Mutations in a minibinder against the pilus assembly protein PilZ

The target is the pilus assembly protein PilZ from Sphingomonadaceae, possibly a single domain of it.

Target sequence: MTDQGSFTAWEMRPRGAARHKLFEPLAMRHAGVPLRAHMLDLSVSGALLHAERPPGIGDSVIIELQEFSAAAHVVWVRAKRFGVRFDVPLTETAVRAMLDDGGAGCA

Starting binder, 87 residues: SWLKELIEENPELLKKYKIYSKDGSIASQIRFLSFMMRYVDTYNMLKFLKEYVKKFKKKFGIEDKEQKQDLKDMEEVLKDEIEELAQ

Modelled complex:
Amino acid sequence: MTDQGSFTAWEMRPRGAARHKLFEPLAMRHAGVPLRAHMLDLSVSGALLHAERPPGIGDSVIIELQEFSAAAHVVWVRAKRFGVRFDVPLTETAVRAMLDDGGAGCA
Amino acid sequence: SWLKELIEENPELLKKYKIYSKDGSIASQIRFLSFMMRYVDTYNMLKFLKEYVKKFKKKFGIEDKEQKQDLKDMEEVLKDEIEELAQ
């Protein structure tokens, strides 16, 4: 099993009692323009997102999180889902805060 | 029912239910639906929640643009997850 050691966040959802999937509304900017999205998964290195009109592979985006903005770039797109890699990895504390409280405070 | 069982079997979801049920507003109910999205992971539960969201939209005549889009996004994500499990 090669593979999931990369950023592909949607491949990171094991079954069982410890389910870690999300559905969190998220404010983003793409080329300076607001982009409405939901975050479906999150790690220190990247995120899995859903948007009506995803950005293109390689595009830079700004993700508005609780108390800060995170720069990222798009590494894959499939239909209305896309994966991003953070330009600077998030801390475990920031990721945990998003998982615990839903992270809505950024917007 | 499937809804009662989902809430009772997931302690964190029960905590959210207690918080959001006090308000009773449409916004609070939509927020609770978004938390439910985290805990449905079987084919049947995904289908049940997808139908629930669809009926919620019709029952309450949602006119707010942001709320309508949130509910549409929920249905689309649920549809995608159902299709992934069907493969």

All structures and binding outcomes here are computed predictions, with no measurements behind them.

Each trial is compared with the reference, the best design so far, which at first is the starting binder. The first mutation, D70W, weakens predicted affinity. In the binder's fifth helix, D70 forms a salt bridge with the target's R36. Tryptophan gives that up to lie against target F23 and P25, and the binder shifts, making new contacts around target A17, R19 and K21 but losing salt bridges to E24 and E52. The ring is probably too bulky for the original arrangement, and it is not kept.

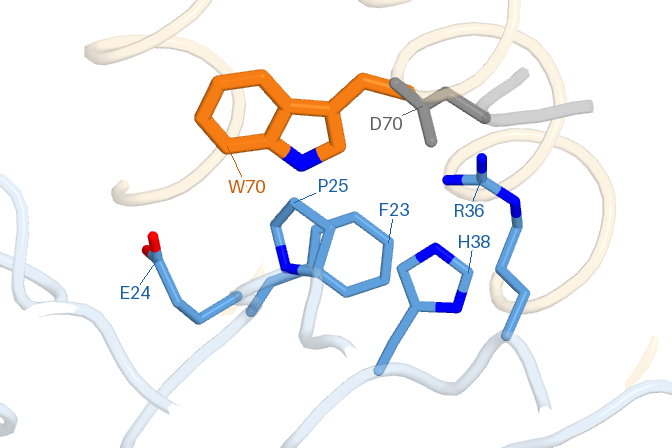
D70W beside target F23, E24, P25, R36 and H38, with the old side chain gray, the new one orange and target residues blue. These views use one predicted model apiece and draw its polar contacts as dashes; a bond that most other predictions lack is treated as absent in the text.

In a word, the prediction for R31A is neutral. Alanine in the binder's third helix cannot replace arginine's salt bridge with target E24, and the bridge from binder D80 to target R81 also disappears. Neither pair seems essential, and the reference stays.

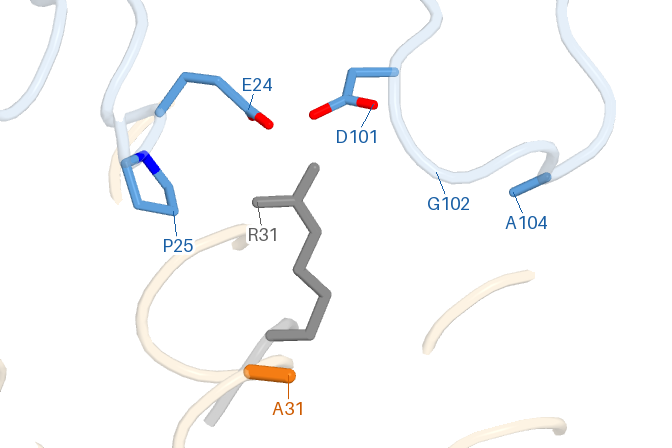
R31A with target E24, P25, D101, G102 and A104.

The predicted verdict on E66N is beneficial. In the fifth helix, E66 meets target R36 with a salt bridge and a backbone hydrogen bond, whereas asparagine simply rests against it. Binder Q69 and D73 also lose contacts with R36. These losses do not explain the gain, though a shorter side chain may fit more easily here. E66N enters the reference.

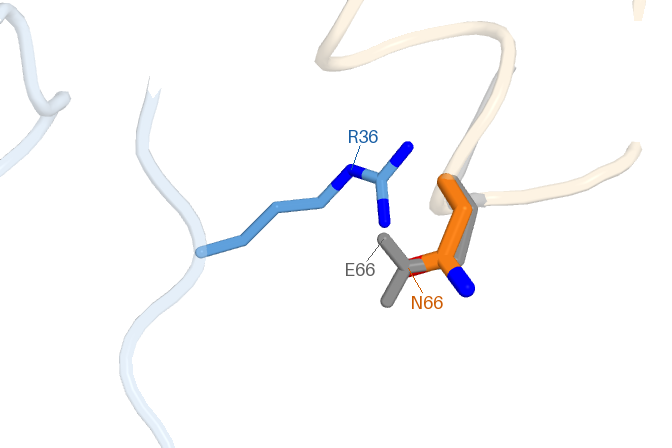
E66N and target R36, with the old binder laid onto the new pose.

The next trial, M45E+D73V, greatly improves predicted affinity. Position 45, in the binder's fourth helix, has no steady target contact before or after. In the fifth helix, D73 lies against target H38 and H50 and hydrogen bonds to H38, but puts its negative charge near target E52. Valine removes that repulsion and touches F23 as well as both histidines. Nearby, binder Q69 gains contact with H38, while D70 and V77 lose some packing. A nonpolar group among three rings is a plausible source of the gain, but the trial does not separate the two mutations. Both are carried forward.

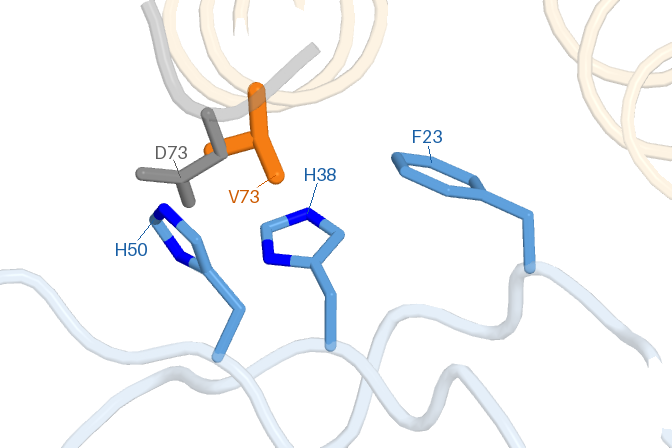
D73V among target F23, H38 and H50.

D80Q is best summed up as neutral for predicted binding. Farther along the fifth helix, the salt bridge to target R81 becomes an uncharged contact with the same residue. The charge appears dispensable, and the reference keeps D80.

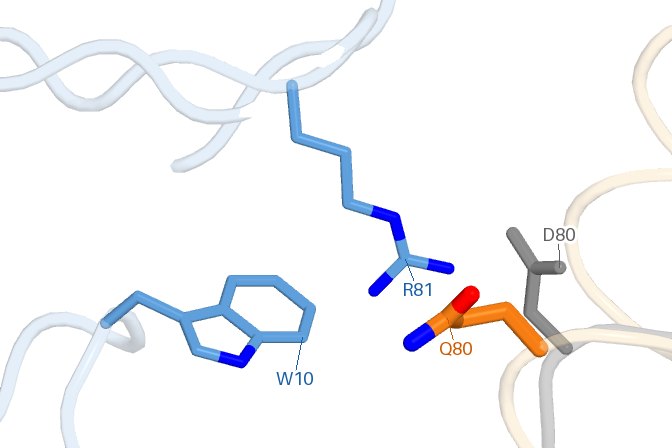
D80Q with target W10 and R81.

For V73S, the computed verdict is strongly detrimental. Serine still touches target F23 and H38 but loses H50. The binder shifts, its Q69 leaving H38 and its V77 reaching F23. A likely cause is the hydroxyl, which is costly to shield from water among these rings without a good hydrogen bond partner. Valine stays.

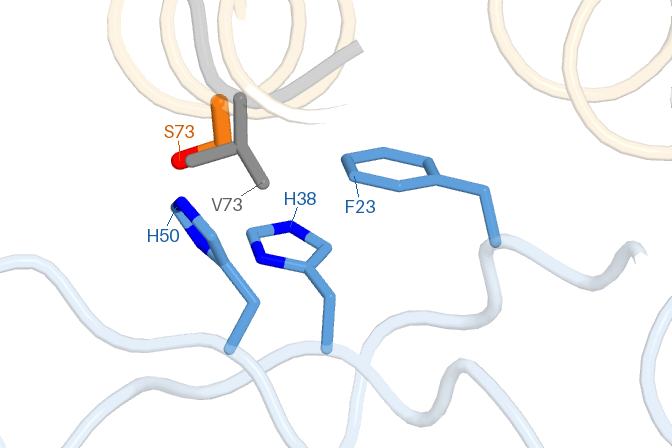
V73S with target F23, H38 and H50, the old binder laid onto the new pose.

M74V leaves predicted affinity about where it is. Both methionine and the shorter valine pack against target F23, although binder Q69 loses its contact with H38. Either nonpolar side chain seems able to cover this part of the ring, and the mutation is not adopted.

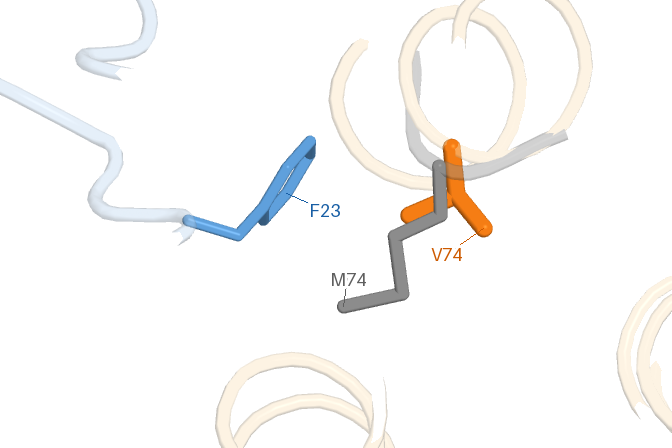
M74V beside target F23.

One word covers the prediction for V73A: neutral. Alanine retains all of valine's partners, target F23, H38 and H50, while binder Q69 leaves H38 and E76 packs against target K80. Since alanine is even smaller than serine, the serine penalty probably comes from polarity more than lost volume. The reference keeps V73.

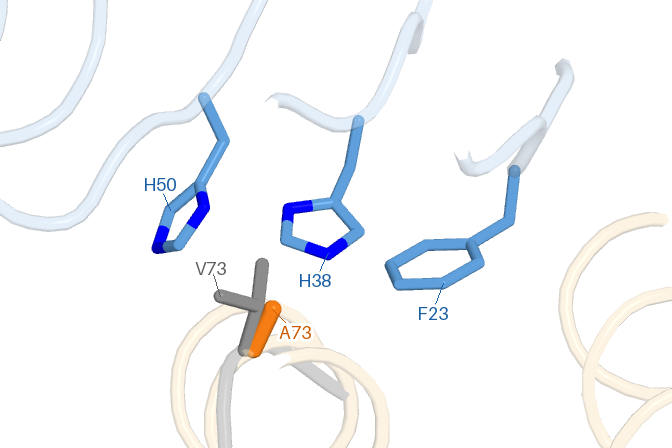
V73A with target F23, H38 and H50, the old binder laid onto the new pose.

The S34A variant is predicted to be inconsequential. This residue in the third helix only grazes target F23, with or without its hydroxyl, so there seems little to gain or lose. S34 remains.

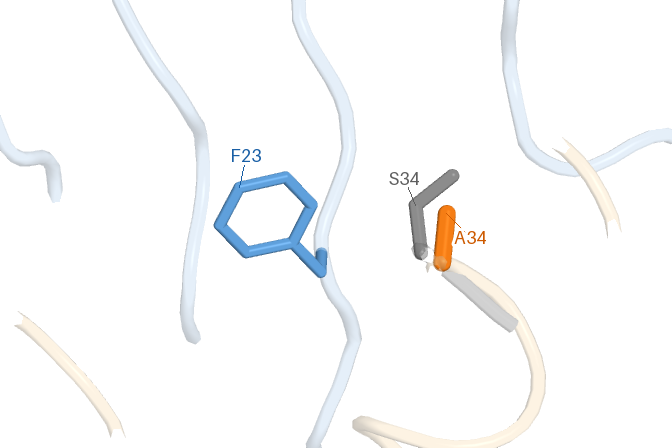
S34A near target F23.

K16I+R38Q lowers the modelled affinity. In the binder's second helix, K16 only brushes target D100 and D101, and isoleucine has similarly faint contact with A104. In the third helix, R38 lies against target L22 and L99 and hydrogen bonds to the backbone of L99, while the shorter glutamine keeps only L22. Losing arginine's reach is the more likely cause, though neither mutation is tested alone. Both are dropped.

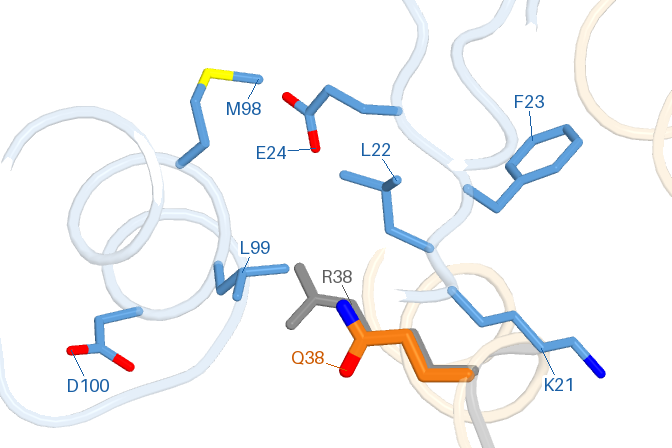
R38Q with target K21, L22, F23, E24, M98, L99 and D100.

The short description of K16Y+V73A is neutral, as far as predicted binding goes. Tyrosine makes no steady target contact where lysine made only faint ones. Alanine this time touches target F23 and H38, leaving H50 to binder V77. The result suggests that K16 matters little, which adds to the suspicion on R38Q in the previous trial. Neither mutation is retained.

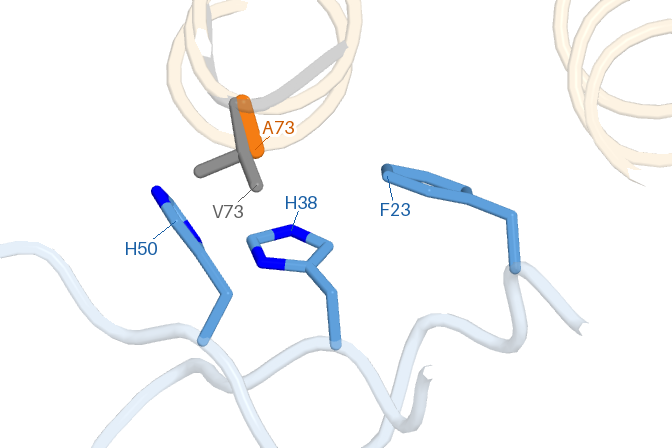
V73A from K16Y+V73A with target F23, H38 and H50, the old binder laid onto the new pose.

R31V receives a computed verdict of inconsequential. The salt bridge to target E24 goes, valine finds no steady partner, and binder Y20 gains a hydrogen bond to the backbone of target A104. As with alanine, the interface seems to manage without this bridge. R31 stays in the reference.

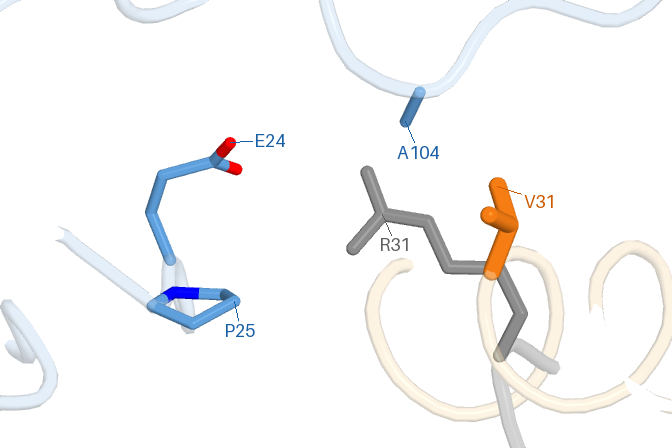
R31V with target E24, P25 and A104.

With K72H, predicted affinity is essentially unchanged. In the fifth helix, K72 pairs with target E52 but also sits near the positive K80 of the target. Histidine has only marginal contact with E52. The lost attraction and the relieved repulsion may offset each other, and lysine is kept.

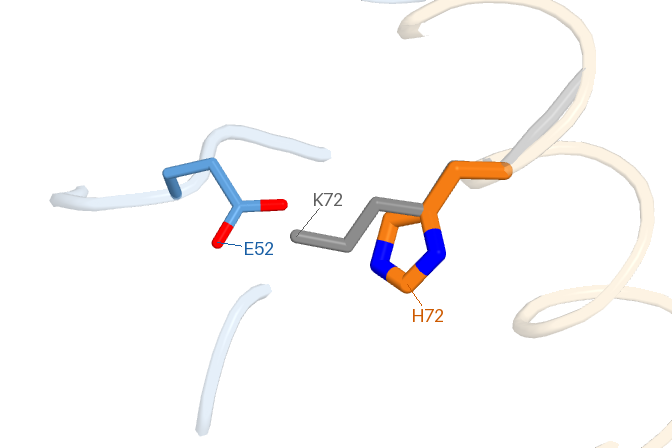
K72H beside target E52.

Neutral is also the word for E76R in the predictions. Binder E76 hydrogen bonds to target H50 and pairs with K80, while lying near the negative E52. Arginine gives up all of this and scarcely reaches H50, and binder K72 is no longer close to K80. With opposite charges side by side on the target, neither binder charge may have much advantage. The reference is unchanged.

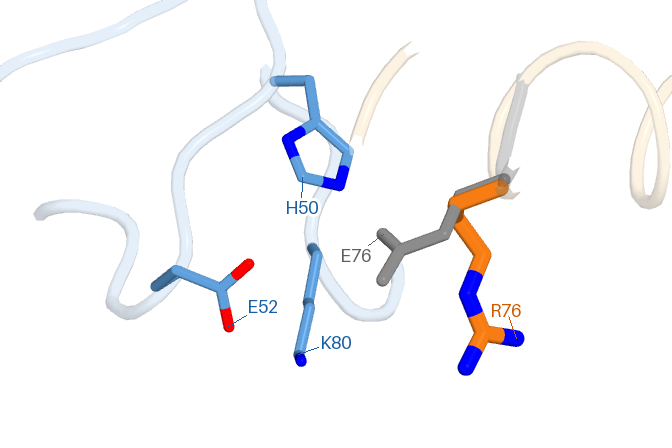
E76R with target H50, E52 and K80.

The modelled effect of Q69R is negligible. Binder Q69 hydrogen bonds to target R36 and packs against both R36 and H38. Arginine instead puts a positive charge beside R36, which also loses its contact with binder N66 and its salt bridge to D70. The contacts do not explain why this is tolerated. Q69 is retained.

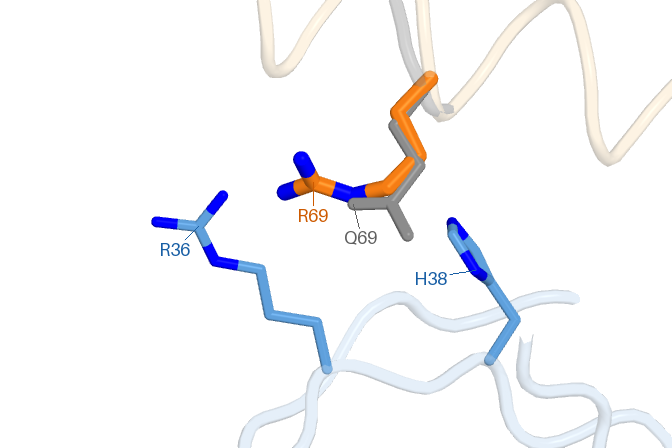
Q69R with target R36 and H38.

R31K+V73Y sharply weakens predicted affinity. Lysine fails to keep the salt bridge with target E24. Tyrosine touches target F23, H38 and H50 and extends to E52, hydrogen bonding to its backbone, but the binder shifts and its Q69 leaves H38. Because position 31 has already lost its bridge without harm, an oversized residue at 73 is the likelier culprit despite its extra contacts. The pair is not carried forward.

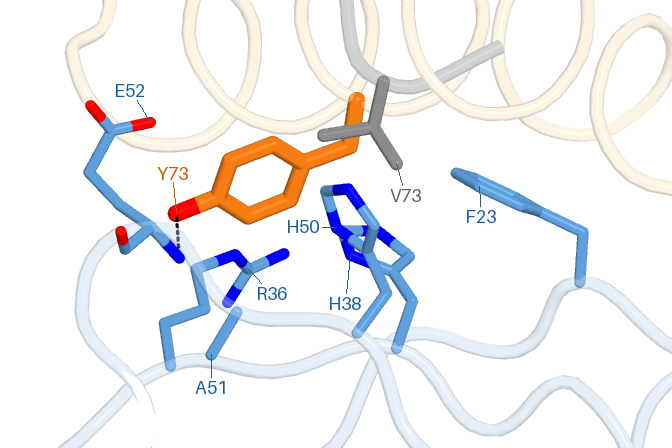
V73Y with target F23, R36, H38, H50, A51 and E52.

Summed up in a word, the predicted effect of Q69E is neutral. Glutamate turns the hydrogen bond with target R36 into a salt bridge and still packs against H38. Positive, uncharged and negative side chains thus fare alike at 69, perhaps because water dampens the interaction with R36. The reference keeps glutamine.

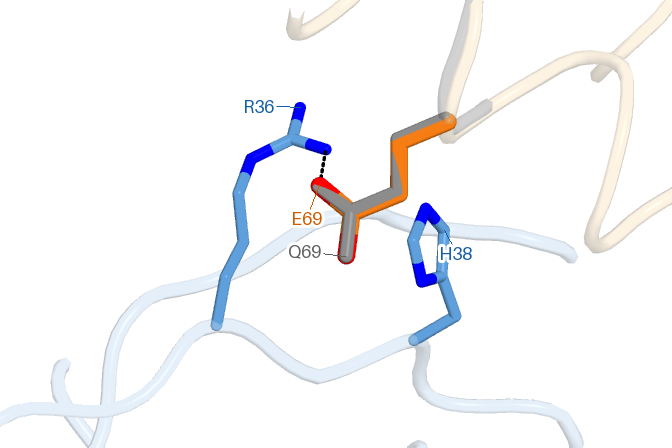
Q69E with target R36 and H38, the old binder laid onto the new pose.

The predicted verdict on N66D is inconsequential. Aspartate rests against target R36 as asparagine does and adds a salt bridge. Since restoring the negative charge changes little, the earlier gain from E66N more plausibly reflects shorter length than removal of charge. N66 stays.

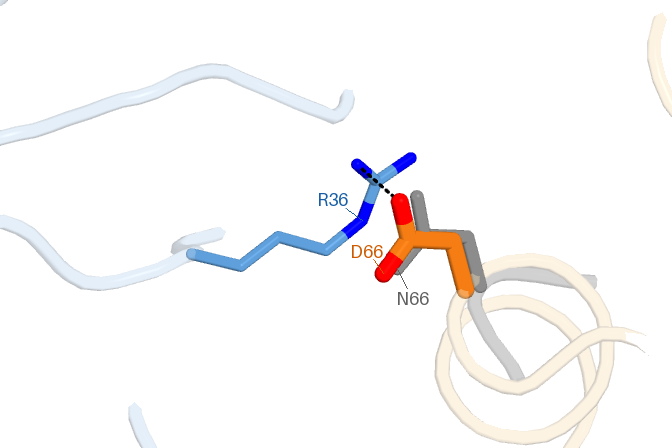
N66D beside target R36.

The best design overall is the starting binder with M45E+E66N+D73V. It is predicted to bind far better than the start, and its interface is modelled with confidence.

Final binder: SWLKELIEENPELLKKYKIYSKDGSIASQIRFLSFMMRYVDTYNELKFLKEYVKKFKKKFGIEDKNQKQDLKVMEEVLKDEIEELAQ

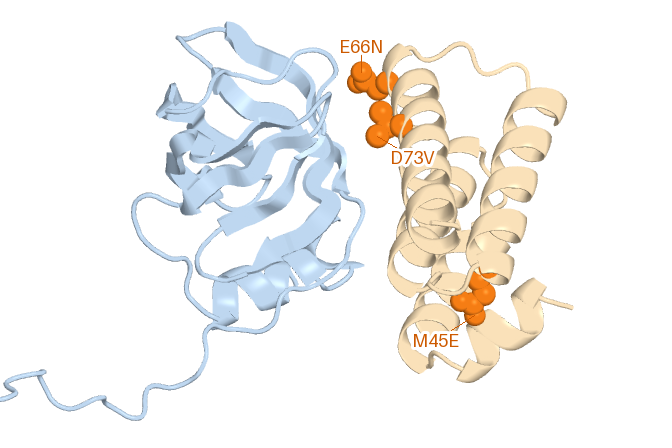
The final complex, with the target pale blue, the binder pale orange and the side chains that differ from the start as orange spheres.

Against this target, the predictions favor above all a small nonpolar side chain at binder position 73, facing target F23, H38 and H50. Valine and alanine both serve, serine fares much worse, and the designs carrying aspartate or tyrosine also do poorly, though those comparisons involve a second mutation. Around it, binder M37 and M74 cover target F23 and V77 meets L40, with valine an acceptable substitute at 74. Beside target R36, the predictions favor a short asparagine or aspartate over glutamate at binder position 66, and aspartate over tryptophan at 70. Binder R38 is probably worth keeping for its reach to target L22 and L99. The contacts from the binder's V40 backbone and E81 to target K21 are present in the final design, but neither position is tested.

Binder positions 31, 34, 69, 72, 76 and 80 accept the single mutations tried, and adding or removing a salt bridge there makes little predicted difference. The things to avoid are a polar group at 73 and large aromatic rings at 70 or, probably, 73, where new contacts come with a displaced binder and weaker predicted binding.